# Tuning a minibinder against L-rhamnose 1-epimerase

The target, L-rhamnose 1-epimerase from Streptomyces: MSTVPEQPSSPATRDASPGADAPRTVRRFASVIRLRPEKEAEYRALHADAWPQVLATLKRARIGNYSIFLRDGLLFSYLEYDGEDYDADQALIAADPTTQRWWELTDPCQQPVESAAAGESWAPAEEVFHLD

The starting design, an 89-residue minibinder: SGILKLRFRQYATLLVAFRKIGNERLAAQAQRLIELNAANTEESKRELDELYREFQGLIVARLPYYEKELAKVSPSLARLVRQIAEAAQ

Predicted complex (target, then binder):
């Protein structure tokens, strides 16, 4: 668990043609995970002061508009990706030692939803509607 | 081929868990597998296949132990190492 969500397995790709000042496709990702109730205070405290180096790694990986919402014990993440090599950018995040140490703190606060694949943390959610 | 394709986050989660149980070799291999999967060269693809099979073989050789130890970290990780081992069969 964390402000740094696991990348969803089902990326949403915008179907609109880029404009003159929009050279890259923006892909949207949403995911869900449970927040263990006994860990909510710890989770909130961690995210009140998320580590600057973790945030910098996310920015280097071309992630933006990243939010995490909490309701009824569920965390919902939304983020946008505007890079050109998704696998390379995901590897950059996963290989970062500071992000790995951050996950050591946040993963114990979380519980994958029942439908998540083995070893998956955040479960990807399908985009069923989009309005620019 | 028996290779189970893992996402980068799954490798990172295994890496962290292997460090927690003191297995630096498997942790280092998981880190290297992340790096090789990201590279896109013929040499990195050959190295990836060789390293993955070594990683998988080490897990198979002590599967009951890894299942038990990783279940303490997360039951989902125990299932993952079992899936990795089963793909070899």
């Amino acid at each position: 668990m964390s402000t740094v969500p696991e990348q969803p397995s089902s990326p949403a790709t915008r179907d609109a043609s880029p404009g003159a000042d929009a050279p890259r496709t923006v892909r949207r990702f949403a995911s869900v995970i449970r927040l263990r109730p006994e860990k909510e205070a710890e989770y909130r405290a961690l995210h009140a002061d998320a580590w600057p180096q973790v945030l910098a790694t996310l920015k280097r990986a071309r992630i933006g508009n990243y939010s995490i919402f909490l309701r009824d014990g569920l965390l919902f993440s939304y983020l946008e990706y505007d890079g050109e090599d998704y696998d390379a950018d995901q590897a950059l995040i996963a290989a970062d030692p500071t992000t790995q140490r951050w996950w050591e703190l946040t993963d114990p606060c979380q519980q994958p939803v029942e439908s998540a694949a083995a070893g998956e943390s955040w479960a990807p959610a399908e985009e069923v509607f989009h309005l620019d | 081929s028996g290779i189970l394709k893992l996402r980068f986050r799954q490798y990172a989660t295994l890496l962290v868990a292997f460090r927690k149980i003191g297995n630096e070799r498997l942790a280092a291999q998981a880190q290297r597998l992340i790096e090789l999967n990201a590279a896109n060269t013929e040499e990195s693809k050959r190295e990836l296949d060789e390293l993955y099979r070594e990683f998988q073989g080490l897990i198979v050789a002590r599967l009951p132990y890894y299942e038990k130890e990783l279940a303490k970290v997360s039951p989902s990780l125990a299932r993952l190492v079992r899936q990795i081992a089963e793909a070899a069969q």

The site on the target comprises an alanine-rich helical stretch from Asp87 to Ala95, another helical stretch bearing Gln100, Trp103, Glu104 and Asp107, and a loop from Ala117 to Ser121. Binder helix 1 reaches all of these, while helix 2 lies mainly against the alanines and helix 5 meets the loop.

All structures and effects on binding are computed with a model, not measured. Each variant is compared with the parent sequence, meaning the best design so far.

## I34V

Shortening Ile34 to valine in binder helix 2 is predicted to diminish binding sharply. The isoleucine rests against target Ala91, Ala94 and Ala95, whereas the valine variant cannot be placed reliably on the target. Alanines offer only a shallow nonpolar surface, so the binder probably needs the reach of isoleucine's extra carbon. Ile34 stays.

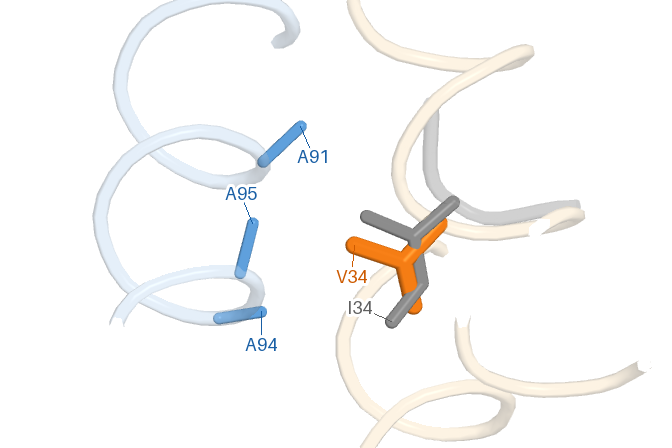
I34V beside target Ala91, Ala94 and Ala95, with the old side chain in gray, the new one in orange and target residues in blue. Dashes in these pictures mark polar contacts in a single prediction; the text counts only contacts that most of the models share.

## L15K

L15K, in binder helix 1, leaves predicted affinity about the same. Like leucine, lysine lies against target Gln100, and it adds a hydrogen bond there. Meanwhile, binder Arg19 trades its own hydrogen bond to Gln100 for a salt bridge with target Glu104. The gains and losses may simply cancel, and the parent sequence keeps Leu15.

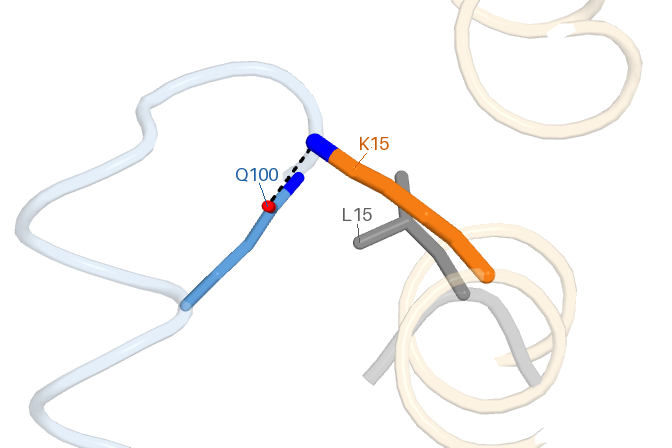
L15K next to target Gln100.

## L80Q

With glutamine replacing Leu80 in binder helix 5, the design underperforms badly in silico. Leucine covers target Ala118 and Gly119, but no dependable complex emerges with glutamine. These small loop residues plausibly suit a nonpolar neighbor better than an amide, which needs hydrogen-bond partners once buried. Leu80 is retained.

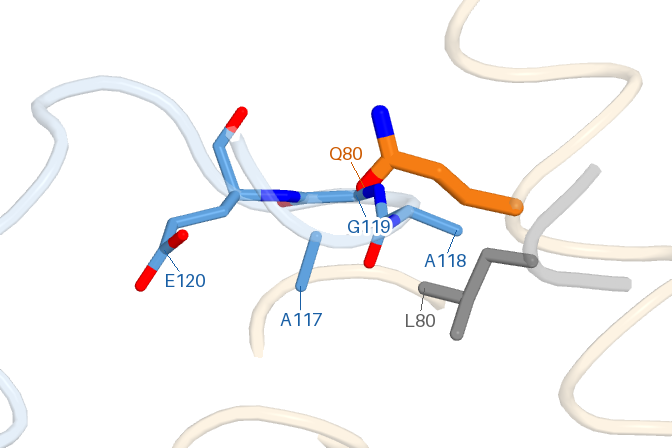
L80Q laid onto the parent's pose, with target Ala117 through Glu120.

## A12Y

A12Y, in binder helix 1, is expected to enhance affinity. Alanine touches target Ala94 and Trp103, while tyrosine lies against Gln100 and Trp103 and hydrogen-bonds to the Gln100 backbone. A ring tipped with a hydroxyl seems well matched to this partly aromatic, partly polar patch.

Elsewhere, binder Lys5 gains a salt bridge to target Asp87, binder Ala38 meets target Ala91, and binder Asn40 hydrogen-bonds to target Asp85. Binder Leu15 and Arg19 let go of target Gln100, and binder Val16 leaves target Glu104. A12Y joins the parent sequence.

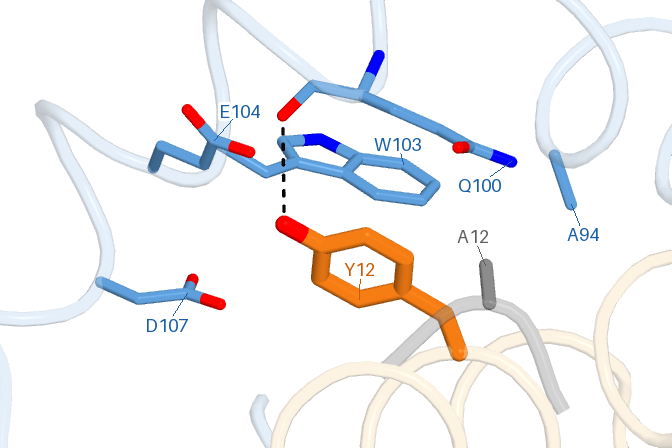
A12Y among target Ala94, Gln100, Trp103, Glu104 and Asp107.

## Q83V

Changing Gln83 to valine in binder helix 5 is expected to reduce affinity greatly. Either residue only grazes target Ala118. Binder Leu80 gains contact with target Gly119, but the binder loses its links from Lys5 to target Asp87, Gln31 to target Gln100 and Ile34 to target Ala94. The effect therefore looks indirect, and the mutation is dropped.

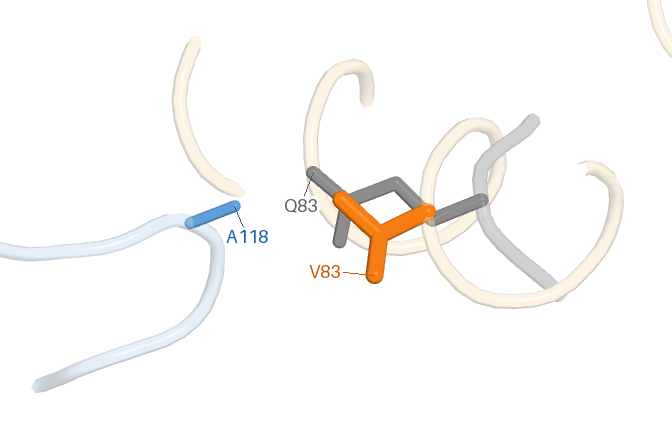
Q83V near target Ala118.

## Q83M

Methionine at the same binder position also underperforms by a wide margin in silico. It too makes only marginal contact with target Ala118, while binder Phe8 parts from target Ala91 and binder Asn40 loses its hydrogen bond to target Asp85. Methionine suits helices well, so valine's weaker helix preference cannot explain both results, and the local contacts do not explain them either. Gln83 stays.

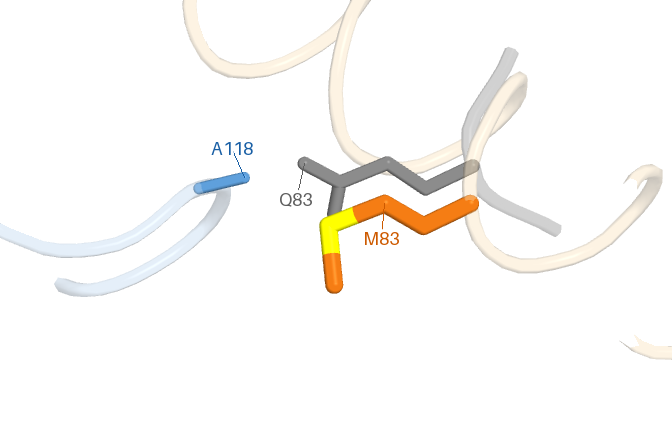
Q83M near target Ala118.

## R79W

R79W, in binder helix 5, is predicted to diminish binding severely. Arginine merely brushes target Ala118, yet with tryptophan the binder has no convincing placement. Lost charge or added bulk could matter, but so faint a contact leaves the cause open. The parent sequence keeps Arg79.

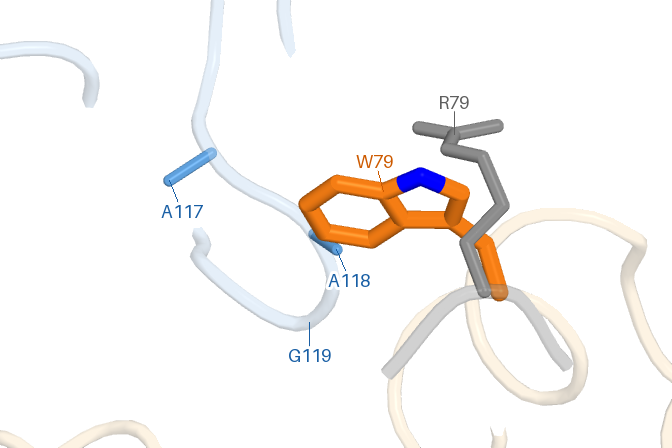
R79W laid onto the parent's pose, with target Ala117, Ala118 and Gly119.

## R7P

Proline in place of Arg7, in the loop before binder helix 1, is expected to reduce affinity. A salt bridge to target Glu120 gives way to contact with Ser121, and the binder shifts. Also lost are the links from binder Lys5, Phe8 and Gln10 to target Asp87, Ala91 and the Ala118 backbone, respectively. The missing charge is a likely cause, perhaps compounded by proline's rigidity. Arg7 remains.

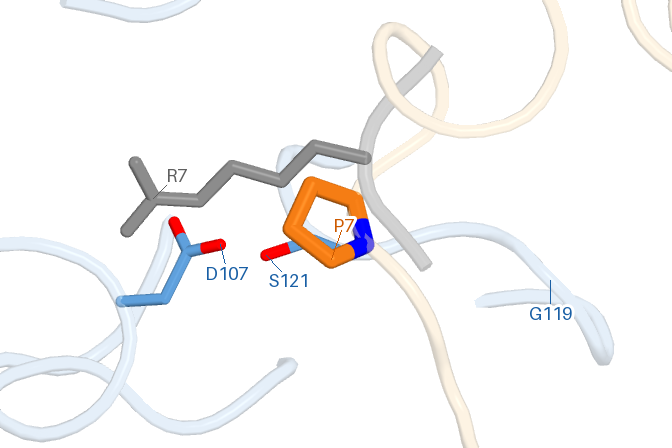
R7P with target Asp107, Gly119 and Ser121, the old binder laid onto the new pose.

## Q10K

The Q10K variant, altered in binder helix 1, heavily underperforms in silico. Glutamine hydrogen-bonds to the backbone of target Ala118 and fits against Gly119 and Glu120. With lysine, the bound arrangement becomes uncertain. Although a positive charge near Glu120 might look attractive, the amide's fit to the loop appears to matter more. Gln10 is kept.

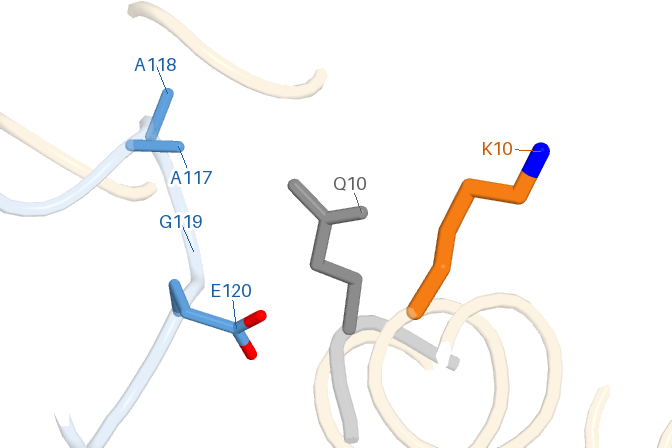
Q10K laid onto the parent's pose, with target Ala117 through Glu120.

## R9M

Swapping Arg9 for methionine in binder helix 1 is predicted to diminish binding greatly. Arginine leans on target Trp103 and forms a salt bridge with Asp107, while the variant yields no trustworthy complex. Methionine could in principle cover a tryptophan, but it cannot pair with a carboxylate, which suggests that the charge is important. The mutation is discarded.

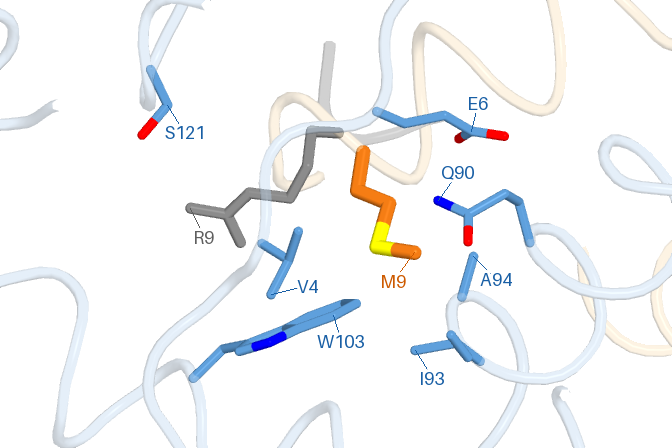
R9M with target residues including Glu6, Gln90, Ala94 and Trp103.

## Q83W

Q83W, in binder helix 5, is expected to reduce affinity steeply. Glutamine sits at the fringe of target Ala118, and tryptophan leaves the binder without a well-defined placement. Nonpolar replacements of quite different sizes all fare poorly here, hinting at a preference for polarity that the contacts do not explain. The parent sequence is unchanged.

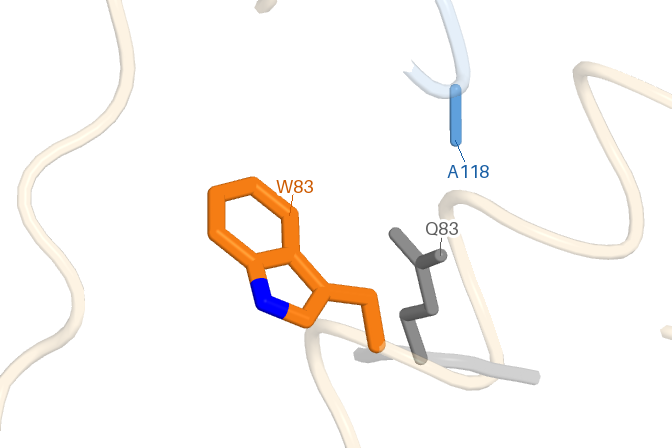
Q83W with target Ala118.

## Y12L

Leucine in place of Tyr12 in binder helix 1 underperforms markedly in silico. Tyrosine contacts target Gln100 and Trp103 and bonds to the Gln100 backbone, whereas leucine gives no reliable binding mode. Since the smaller alanine does support a complex, lost size alone is an unlikely reason. Leucine's branched shape may fit poorly where a methyl group or flat ring is accepted. Tyr12 stays.

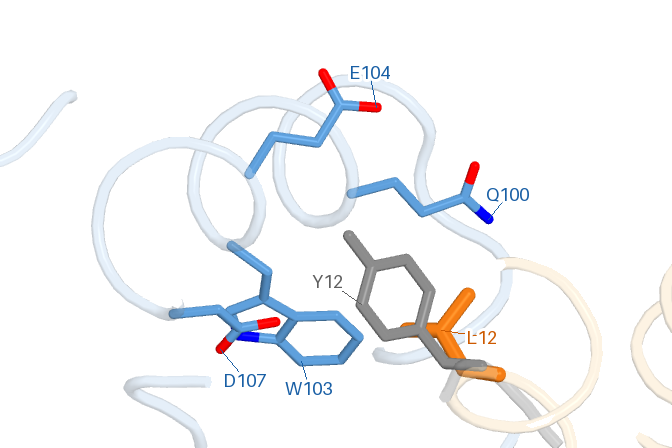
Y12L with target Gln100, Trp103, Glu104 and Asp107.

## R9H

R9H, in binder helix 1, is predicted to diminish binding strongly. Histidine preserves the contact with target Trp103 but lacks arginine's salt bridge to Asp107, and the binder moves. Histidine is shorter and mostly uncharged at neutral pH, so this result, like R9M, points to a need for a long, positive side chain. Arg9 is retained.

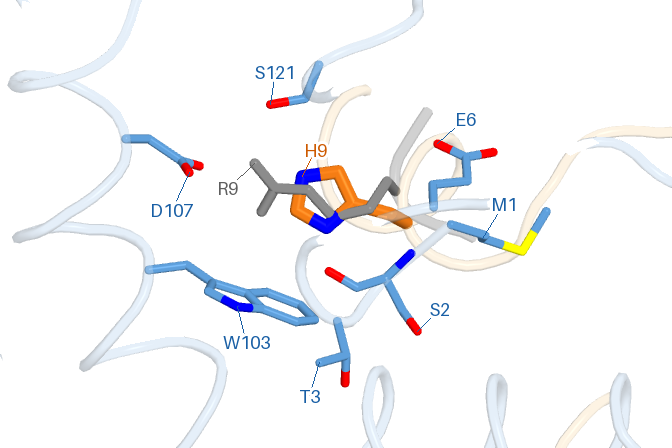
R9H with target residues including Glu6, Trp103, Asp107 and Ser121.

## S76N

Asparagine at Ser76 in binder helix 5 performs on a par with the parent sequence in silico. Serine hydrogen-bonds to the backbone of target Gly119. In a shifted pose, asparagine instead bonds to target Arg36 and Asp107 and to the backbone of Asp107 and Gln110.

Binder Leu4 now touches target Ala118, and binder Tyr12 reaches target Ala94 and Ala95. However, the binder gives up the Lys5 salt bridge and the bonds from Gln10 and Tyr12 to the target backbone. One set of contacts apparently replaces another of similar worth, and Ser76 is kept.

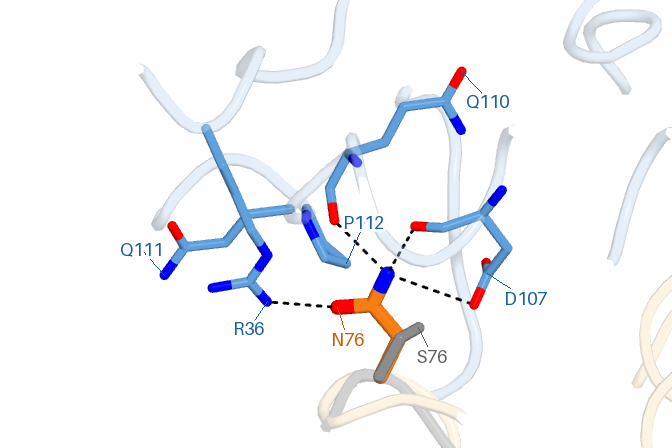
S76N with target Arg36, Asp107 and Gln110 through Pro112, the old binder laid onto the new pose.

## N37M

Replacing Asn37 with methionine in binder helix 2 is predicted to boost binding. Asparagine scarcely reaches target Ala91, while methionine settles against it, probably because a longer, nonpolar chain better suits the alanine's methyl group. Binder Arg7 adds a salt bridge to target Glu6 and closer contact with Glu120, and binder Phe8 takes over from Arg9 against target Trp103. N37M is carried forward with A12Y.

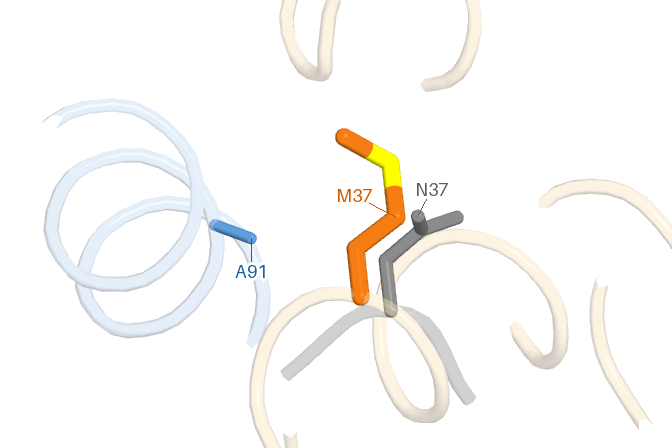
N37M beside target Ala91.

## A38Y

A38Y, in binder helix 2, is expected to reduce affinity substantially. Both side chains contact target Ala91 and Leu92, so the ring finds no new partner. Binder Met37 loses its hold on Ala91, although binder Arg9 returns to target Trp103. Tyrosine may be too bulky for a spot where the helices approach closely. Ala38 stays.

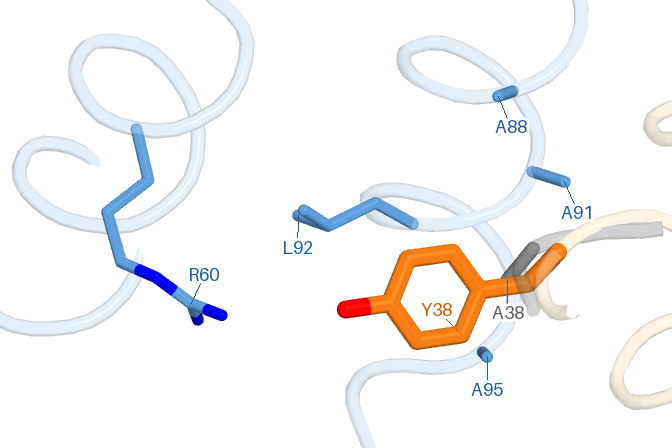
A38Y among target Arg60, Ala88, Ala91, Leu92 and Ala95.

## R7L

With leucine replacing Arg7 in the binder loop, the design underperforms in silico. Arginine forms salt bridges with target Glu6 and Glu120, whereas leucine only rests against Glu6 and Gln7. Binder Gln10 and Thr13 also lose their packing against target Glu120 and Gly119, respectively. As with proline, removing the positive charge from these acidic surroundings is the likely cost. Arg7 is kept.

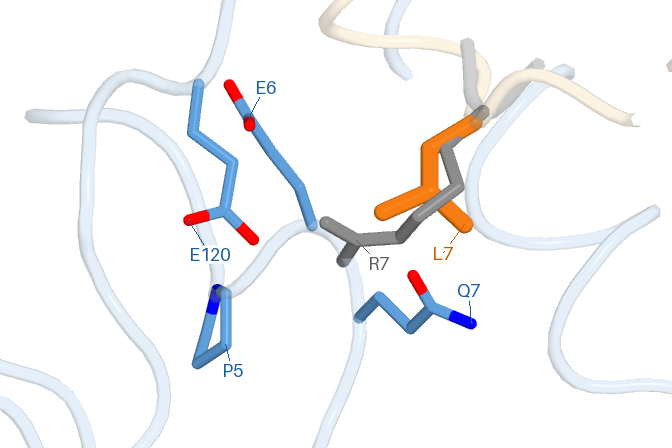
R7L with target Pro5, Glu6, Gln7 and Glu120.

## F8A

Trimming Phe8 to alanine in binder helix 1 outperforms the parent sequence by a large margin in silico. Phenylalanine contacts target Gln90, Ala91, Ala94 and Trp103, and alanine keeps only Ala91. Yet binder Arg9 regains target Trp103, and binder Ile34 regains target Ala91. Binder Met37 leaves Ala91, and binder Arg7 loses its salt bridge to target Glu6 and its packing against Glu120.

The ring may crowd the interface, so that removing it lets other residues seat better, though the contacts alone do not account for so large a gain. F8A is adopted.

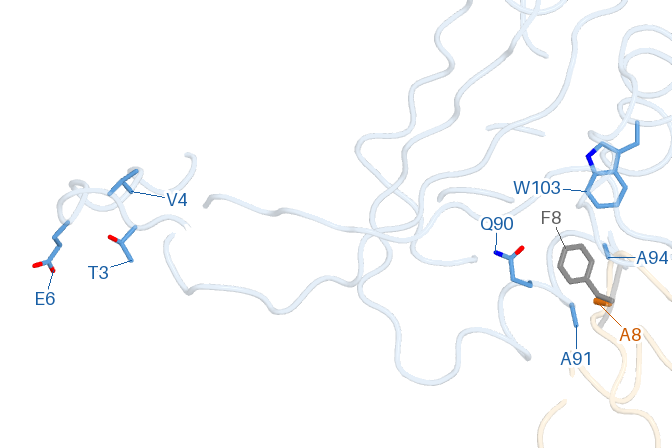
F8A with target residues including Gln90, Ala91, Ala94 and Trp103.

## The final design

The best design combines F8A, A12Y and N37M. It far outperforms the starting design in silico, and its interface is predicted with confidence.

Final sequence: SGILKLRARQYYTLLVAFRKIGNERLAAQAQRLIELMAANTEESKRELDELYREFQGLIVARLPYYEKELAKVSPSLARLVRQIAEAAQ

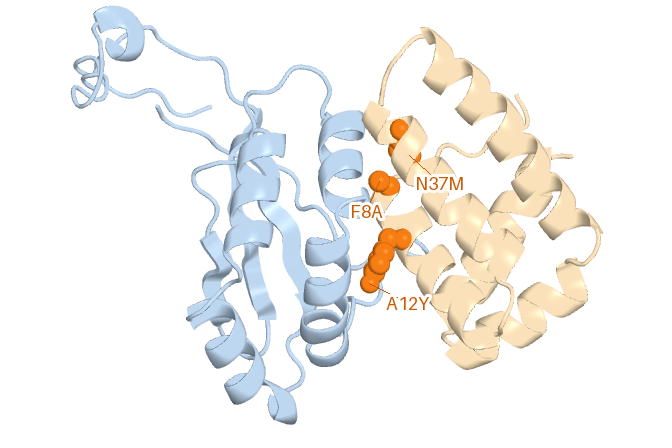
The whole final complex, with the target in pale blue, the binder in pale orange and the side chains changed by F8A, A12Y and N37M as orange spheres.

## What this target wants from a binder

In and just before binder helix 1, the predictions favor long, positive side chains facing the target's acids: Arg7 for target Glu120, and Arg9 for target Asp107 and the adjacent Trp103. Binder Gln10 and Thr13 supply hydrogen bonds to the target's loop backbone. Position 8 does much better with alanine than with phenylalanine. Position 12 favors tyrosine against target Gln100 and Trp103, where its packing persists in the final design without the backbone hydrogen bond.

Against the target's alanine-rich helix, the predictions favor nonpolar binder residues of well-matched size: isoleucine at 34, alanine at 38 and methionine at 37, although the methionine's direct packing is absent from the final complex. In binder helix 5, Leu80 provides nonpolar cover for target Ala118, and Ser76 bonds to the target Gly119 backbone. Asparagine at 76 and lysine at 15 are tolerated without predicted gain.

The predictions argue against removing the charge at binder position 7 or 9, or placing lysine at 10 or leucine at 12. They also disfavor shortening Ile34, putting a bulky ring at 38 and replacing Leu80 with a polar amide. Even the edge of the interface calls for care: binder Arg79 and Gln83 hardly touch the target, yet every nonpolar replacement tried there is predicted to diminish binding greatly.